Q: The target is a bacterial Carrier domain-containing protein, and the binder is a 91-residue minibinder.
Target sequence: MGLDVVELVMAVEEEFSIEVNDEEAAQLATCGSLADYVVKQLRARGDTRTEDEVWTRLKDLIVEQLGVKADEVKREAKFYEDLGAG
Starting binder sequence: DAIRDALDKFRDYMGRGRFEEFRDIARRREEESEDEEAKRLYRMMMRAANFLEEEKDRLSEEERREFVERIHKFLARMADRYEERRARRAQ

Computed backbone of the complex, before any changes:
């Protein structure tokens, strides 16, 4: 797992007040998979934020942490292969 | 306070390759804390130490220093935001 992804995961944990263990983080290869994981964790604690609200905020975090353009952040985009995380 | 002290120790211990000693300090502080946000910060520090230890043989000395500084800056920013939230709750 590259440093950029480690930092992104930590930012996500702080923003959404969730925890992502190392095994789970290793399985989250795309922006969409990370978003789905965040929604799942929020729902488990009774948070009702919509998928769109989560995606909007997550996209901002990805842009900030990885230094990519917003139009590059698509649900199918892979952190390493498509967004240059490393 | 305890979080800022841990951040100072993180940078020093990671720079010297004393990963387990730092994790022991962070674990004790995480266990002693009653604040879930603080516990999360200590766990982040421990995971960062794990990452740096896993990468230690792949990274040059210069690369390791750069990674330690980047991670320290990131964790320091998280600690600042935590302190701001805590201060607002105390008002």
């Amino acid at each position: 797992m590259g440093l950029d992804v480690v930092e992104l995961v930590m930012a996500v944990e702080e923003e959404f007040s969730i925890e992502v263990n190392d095994e789970e983080a290793a399985q989250l290869a795309t922006c969409g998979s990370l978003a789905d994981y965040v929604v799942k964790q929020l729902r488990a604690r009774g948070d009702t934020r919509t998928e769109d609200e989560v995606w909007t905020r997550l996209k901002d975090l990805i842009v900030e942490q990885l230094g990519v353009k917003a139009d590059e952040v698509k649900r199918e985009a892979k952190f390493y292969e498509d967004l240059g995380a490393g | 306070d305890a979080i800022r002290d841990a951040l100072d120790k993180f940078r020093d211990y990671m720079g010297r390759g004393r990963f387990e000693e730092f994790r022991d300090i962070a674990r004790r502080r995480e266990e002693e804390s009653e604040d879930e946000e603080a516990k999360r910060l200590y766990r982040m520090m421990m995971r960062a130490a794990n990452f740096l230890e896993e990468e230690k043989d792949r990274l040059s000395e210069e690369e390791r220093r750069e990674f330690v500084e980047r991670i320290h800056k990131f964790l320091a920013r998280m600690a600042d935001r935590y302190e701001e939230r805590r201060a607002r709750r105390a008002q």
The complexes here are computer models, and how well each mutant binds is inferred from those models and their interfaces, not measured. The first edit is R77H, in the binder's helix 4. R77 makes only slight contact with the target's Q65. What does histidine do there?

A: Very little: the mutant is about as good a predicted binder as the starting design, which remains the parent sequence. H77 has no steady contact with the target. Since R77 has so little contact to lose, a neutral result is plausible.

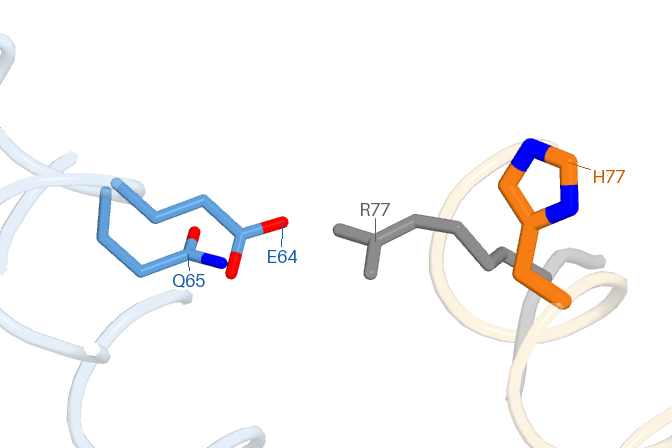
The edit R77H, with the old side chain in gray, the new one in orange and the target's E64 and Q65 in blue. Here and below, any dashes link polar atoms that lie close in one sampled model; some don't hold up in repeat predictions, and the text doesn't count them.

Q: Next is R47K, in the binder's helix 3. R47 forms salt bridges with two acidic target residues, E13 and E19. Lysine is also positively charged, so does the swap matter?

A: It does. The mutant is a better predicted binder, and K47 is carried forward in the parent sequence. K47 keeps both salt bridges, lies against E19 and adds a hydrogen bond to the backbone of the target's V20. The likely reason is that lysine keeps the charge this acidic patch favors while gaining that extra polar contact.

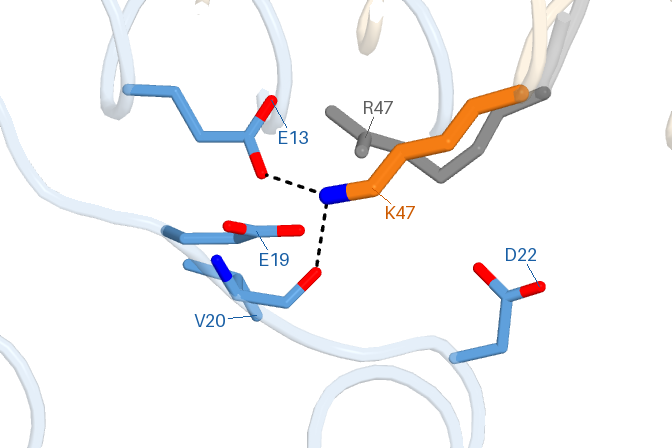
The edit R47K, near the target's E13, E19, V20 and D22.

Q: Now F67Y, in helix 4 of the binder. F67 rests against the target's L3. Tyrosine keeps the aromatic ring but adds a hydroxyl group. How does the mutant fare?

A: It is a much better predicted binder, so Y67 joins K47 in the parent sequence. Yet Y67 touches the same residue, L3, as F67 did. Elsewhere, the binder's F74 gains contact with the target's Q65 and loses contact with A11. The ring still suits greasy L3, but these contacts don't explain so large a gain.

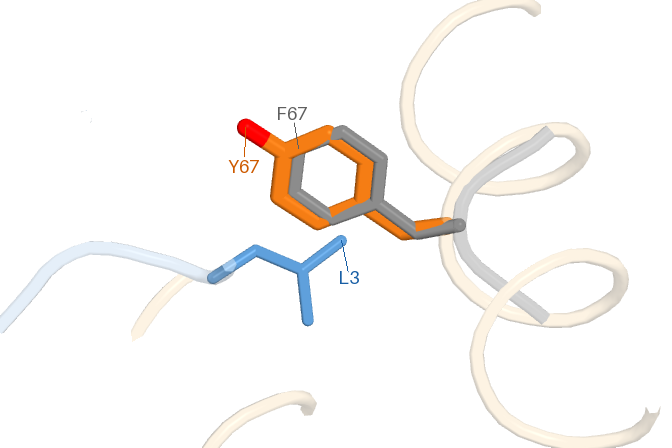
The edit F67Y, beside the target's L3.

Q: Back to position 47, with K47N. In the parent sequence, K47 has its salt bridges to the target's E13 and E19 and its hydrogen bond to the V20 backbone. What happens with asparagine, which is polar but uncharged?

A: The modelled interaction gets much weaker, and K47 stays. The model gives no reliable placement for N47, so no new contacts can be described. A likely factor is charge: asparagine cannot form a salt bridge with either glutamate.

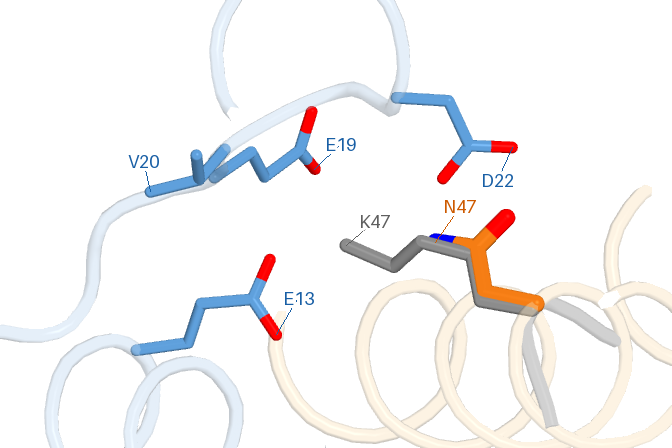
The edit K47N, near the target's E13, E19, V20 and D22.

Q: What about K47R, which puts the starting residue back at position 47, now alongside Y67? The lysine has the same contacts as before, with E13, E19 and the V20 backbone.

A: This mutant is a much poorer predicted binder, and the parent sequence is unchanged. R47 keeps its salt bridge with the target's E13 but loses the one with E19 and the hydrogen bond to V20. Other binder residues shift too: R43 now lies against E19 and F74 touches A11, while R70 loses packing against E7 and M78 loses M10. The positive charge is still there, so charge alone seems not to be enough. The lost polar contacts probably contribute, and the direction agrees with the earlier arginine-to-lysine edit.

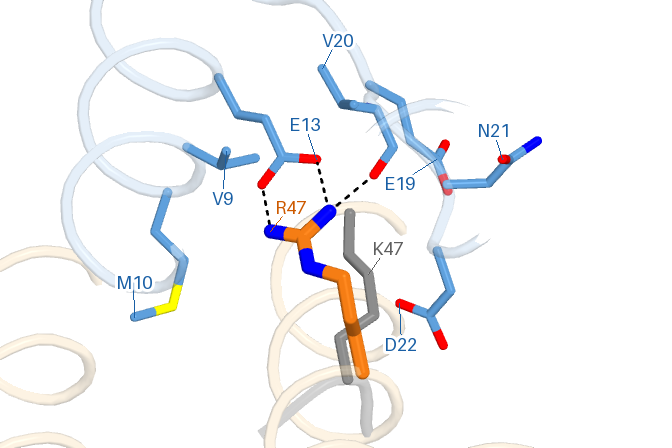
The edit K47R, with the target's V9, M10, E13, E19, V20, N21 and D22.

Q: Consider R81E, in the binder's helix 4. In the parent sequence R81 forms a salt bridge with the target's E14. Glutamate reverses the charge. What is the prediction?

A: A much poorer predicted binder, so R81 is kept. E81 has no steady contact with the target. In the same model the binder's K47 loses its salt bridge with E19, and F74 trades Q65 for A11. The simplest inference is that a negative side chain cannot replace a positive one opposite E14, since like charges repel.

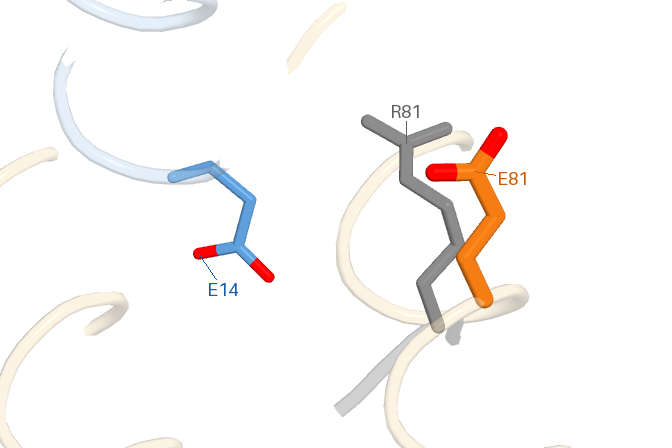
The edit R81E, near the target's E14.

Q: Also in helix 4, R70A cuts a long charged side chain down to a methyl group. R70 packs against the target's L3 and E7 and forms salt bridges with D4 and E7. How much does that cost?

A: A great deal, by prediction: the modelled interaction gets much weaker, and R70 stays in the parent sequence. A70 has only slight contact with L3 and E7, and both salt bridges are gone. The binder's F51 also loses its contacts with G2 and L3, while F74 gains A11. Alanine is probably too small and too neutral to do the work of arginine here.

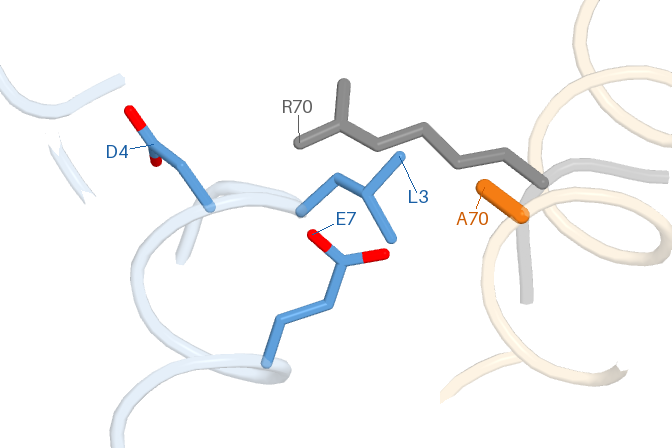
The edit R70A, with the target's L3, D4 and E7.

Q: Then M44H, in helix 3. M44 sits against the target's M10, E13 and E14. Histidine exchanges a flexible, greasy side chain for a polar aromatic ring. Is that tolerated?

A: More than tolerated: this is a better predicted binder, and H44 is carried forward with K47 and Y67. H44 still packs against M10 and E13 and adds a hydrogen bond to E13, though it gives up the contact with E14. Elsewhere, the binder's R70 loses packing against E7 and F74 loses Q65. Histidine probably suits this mixed spot because its ring can lie against a methionine while its polar atoms meet a glutamate.

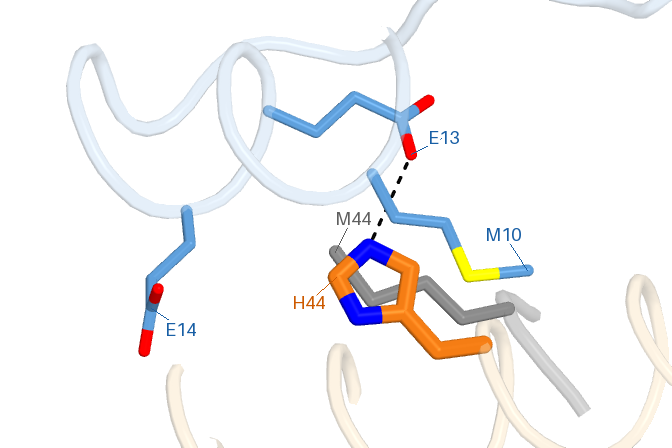
The edit M44H, near the target's M10, E13 and E14.

Q: Position 81 again, this time R81K. The arginine pairs with the target's E14, and lysine would keep the positive charge. Is that enough?

A: Not in this model. The mutant is a poorer predicted binder, and R81 remains. K81 makes no steady contact with the target. The binder's R40 and H44 take up E14 instead, through a salt bridge and a hydrogen bond respectively, without making up the difference. Lysine is a little shorter than arginine and carries its charge on a single group, which may make it a weaker partner here.

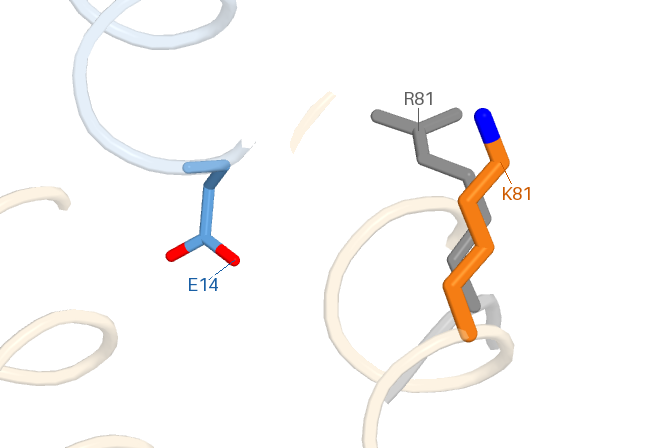
The edit R81K, near the target's E14.

Q: A48S is a small edit in helix 3. A48 only just reaches the target's M10, and serine adds one hydroxyl group. Does something that small register?

A: Yes, as a poorer predicted binder, so A48 is kept. S48 makes the same slight contact with M10. The changes are elsewhere: R40 and H44 of the binder turn to E14, while R81 loses its salt bridge with that residue. A polar group beside a methionine may be a poor match, but the contacts do not settle the matter.

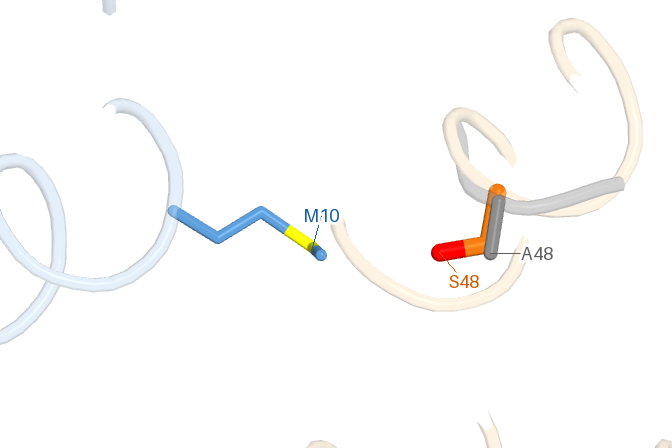
The edit A48S, near the target's M10.

Q: Now Y67F, which restores the starting residue at position 67 in a parent sequence that also carries K47 and H44. Y67 rests against the target's L3. What does removing the hydroxyl group do?

A: Almost nothing: the mutant ranks level with the parent sequence, which keeps Y67. F67 packs against L3 just as Y67 does. So the large gain seen when tyrosine first came in has no matching loss when it is taken out. Either aromatic ring seems to serve here, and the benefit of the hydroxyl group is uncertain.

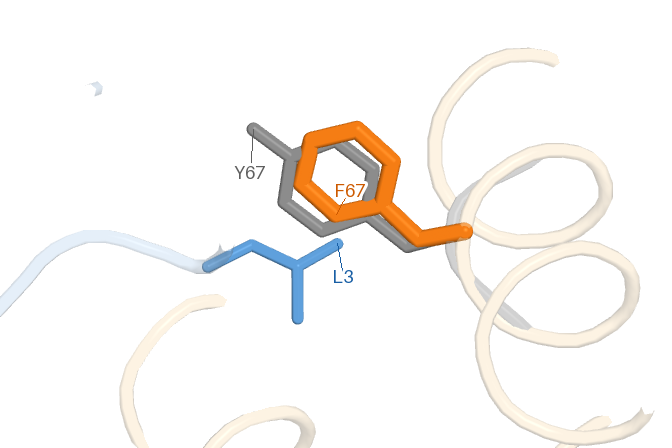
The edit Y67F, beside the target's L3.

Q: N50D, in helix 3, swaps a neutral side chain for an acidic one of similar size. N50 has only a slight contact with the target's D22. What follows?

A: The modelled interaction gets weaker, and N50 stays. D50 brings a negative charge close to D22, which is also negative. Repulsion between the two is the likely reason.

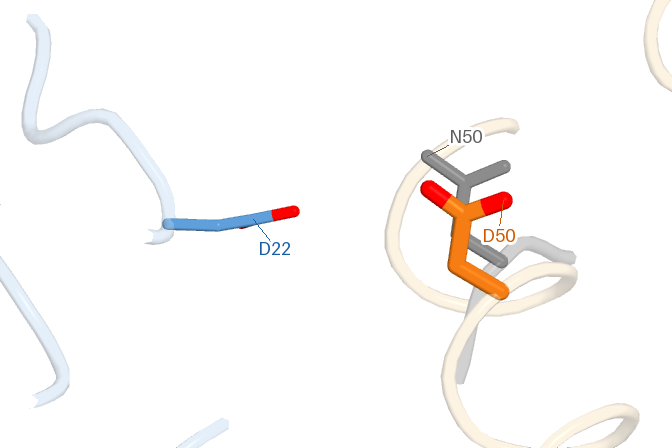
The edit N50D, near the target's D22.

Q: And R40H, also in helix 3? In the parent sequence R40 packs against the target's E13 and S17.

A: It is a poorer predicted binder, so R40 is retained. H40 loses both contacts and only grazes the target's I18. Histidine is shorter than arginine and usually carries less positive charge, so it is probably less able to cover this partly acidic surface.

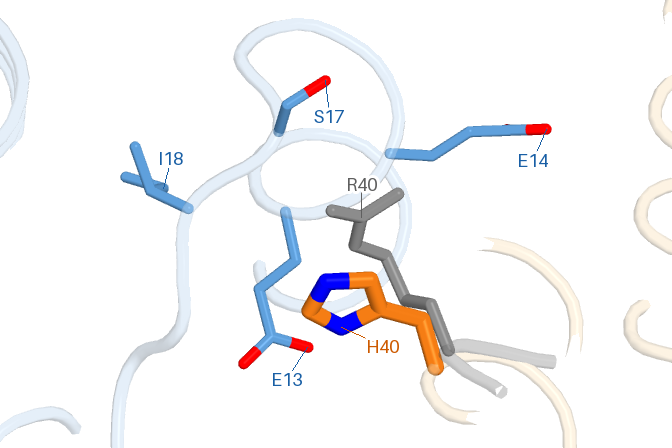
The edit R40H, with the target's E13, E14, S17 and I18.

Q: F51L keeps a greasy side chain in helix 3 but removes the ring. F51 packs against the target's G2, L3 and V6. Is leucine a fair substitute?

A: Not by these predictions: the mutant is a much poorer predicted binder, and the parent sequence still has F51. L51 holds on to L3 and V6 but loses G2. Around it, the binder's R40 and H44 gain contacts with E14 as R81 loses its salt bridge there. Leucine is smaller and lacks the flat ring, so it probably fills this greasy patch less well.

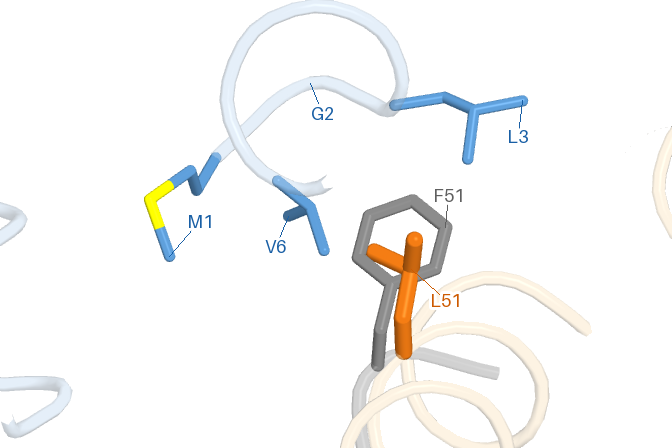
The edit F51L, with the target's M1, G2, L3 and V6.

Q: Position 70 returns with R70E. The arginine packs against the target's L3 and forms salt bridges with D4 and E7. What does a reversed charge do?

A: The modelled interaction gets much weaker, and R70 is kept. E70 still packs against L3, but both salt bridges are lost and its negative charge now sits close to E7. Repulsion is the likely problem. The binder's R81 also loses E14, while R40 and H44 pick it up.

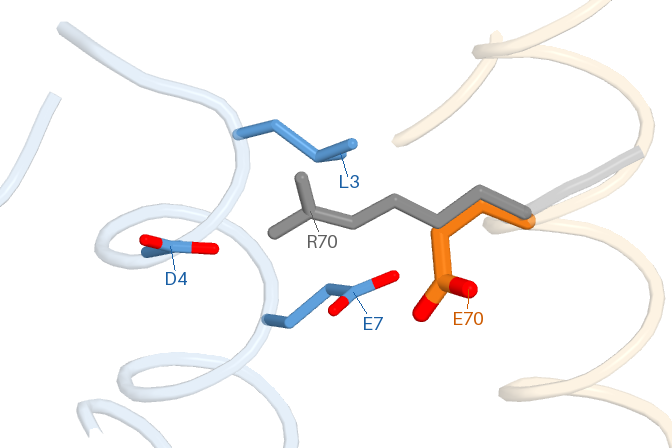
The edit R70E, with the target's L3, D4 and E7.

Q: R85L is further along helix 4. R85 forms a salt bridge with the target's E14, and leucine is greasy and uncharged. How does that turn out?

A: As a much poorer predicted binder, leaving R85 in place. L85 has no steady contact with the target, and R81 loses its own salt bridge with E14 as well. R40 and H44 move onto E14, but that does not rescue the mutant. A greasy side chain offers nothing to pair with a glutamate, which probably accounts for part of the drop.

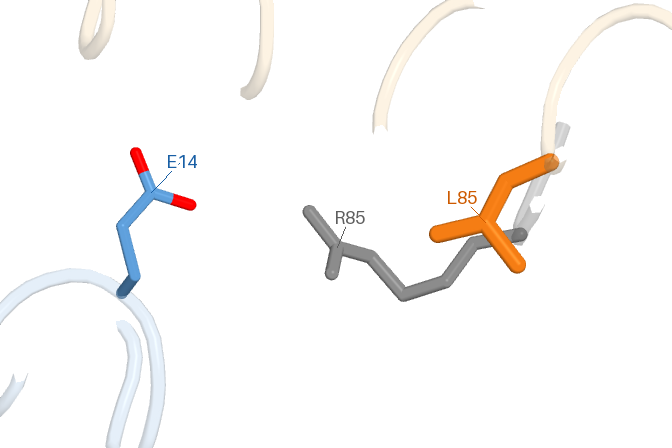
The edit R85L, near the target's E14.

Q: K47P puts proline within helix 3. In the current parent sequence K47 forms a salt bridge with the target's E13 and a hydrogen bond to the V20 backbone. What is the effect?

A: The mutant is a much poorer predicted binder, and K47 stays. P47 only grazes the target's D22. R40 loses E13 and S17, pairing with E14 instead, H44 also packs on E14, and R81 loses its salt bridge there. The binder's own E30 also ends up near E19, a pairing of like charges. Proline has no charge to offer and tends to disrupt helices, so both effects may be at work.

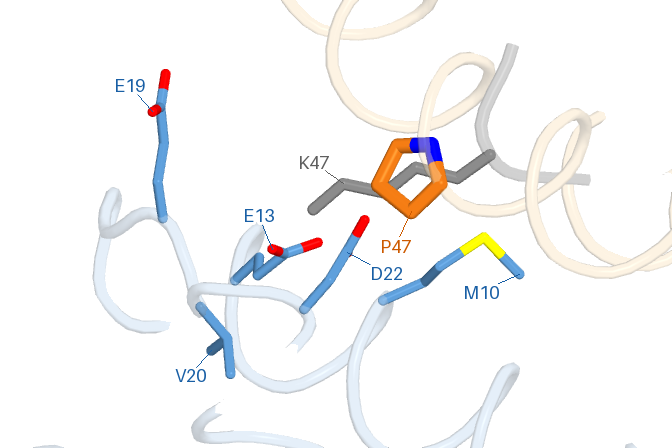
The edit K47P, with the target's M10, E13, E19, V20 and D22.

Q: Finally for helix 4, F74R. F74 packs against the target's E7 and M10. Arginine could reach an acidic neighbor. Does it help?

A: No, the modelled interaction gets much weaker, and the parent sequence keeps F74. On paper R74 looks well connected: it still packs against E7 and M10, and it adds a salt bridge with E7 and a hydrogen bond to Q65. Meanwhile R40 loses E13 and S17, and R43 packs against E19. The loss of a greasy aromatic ring beside M10 may outweigh the new polar contacts, but the contact list alone would not predict this result.

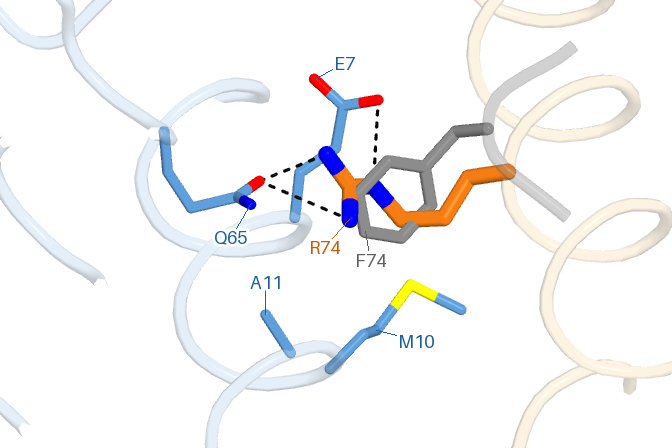
The edit F74R, with the target's E7, M10, A11 and Q65.

Q: Which sequence is the best at the end, and how does it compare with the start?

A: The best is the parent sequence carrying R47K, F67Y and M44H. It is a much better predicted binder than the starting design.
Final binder sequence: DAIRDALDKFRDYMGRGRFEEFRDIARRREEESEDEEAKRLYRHMMKAANFLEEEKDRLSEEERREYVERIHKFLARMADRYEERRARRAQ

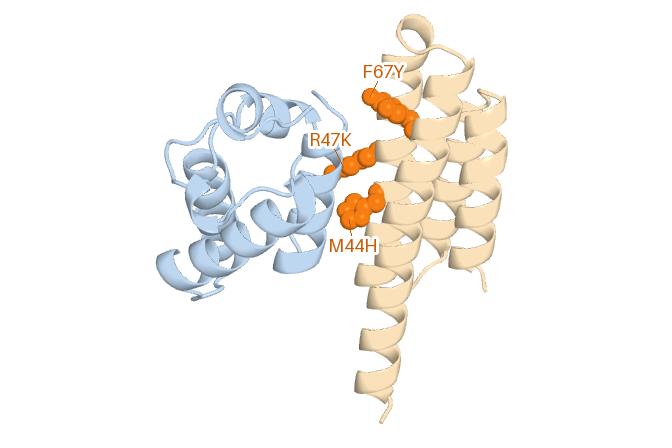
The whole final complex, with the target in pale blue, the binder in pale orange and the side chains that differ from the start as orange spheres.

Q: So what does this target want from a binder?

A: The predictions favor two helices that combine greasy aromatic contacts with well-placed positive charge. F51 and position 67 meet the target's L3, and F51 also covers G2 and V6. Leucine does poorly at 51, while at 67 phenylalanine and tyrosine rank level in the final setting. F74 should stay aromatic rather than become arginine, even though arginine finds an acidic partner.

The target's acidic residues call for positive side chains, but the choice matters. Lysine is favored at 47, near E13, E19 and V20, over arginine, asparagine and proline. Arginine is favored at 81 over lysine and glutamate, and at 70 over alanine and glutamate. R85 should not become leucine, nor R40 histidine. At 44, histidine is favored over methionine, beside M10 and E13.

What to avoid is negative charge facing the target's acidic residues, as at 50, 70 and 81, and proline at 47. A48 is best left small and nonpolar, though the reason is unclear. Position 77 appears free to vary, at least to histidine. R43, I71 and M78 also touch the target, but no edit tests them. New contacts are not proof of a gain: several mutants acquire them and still rank lower.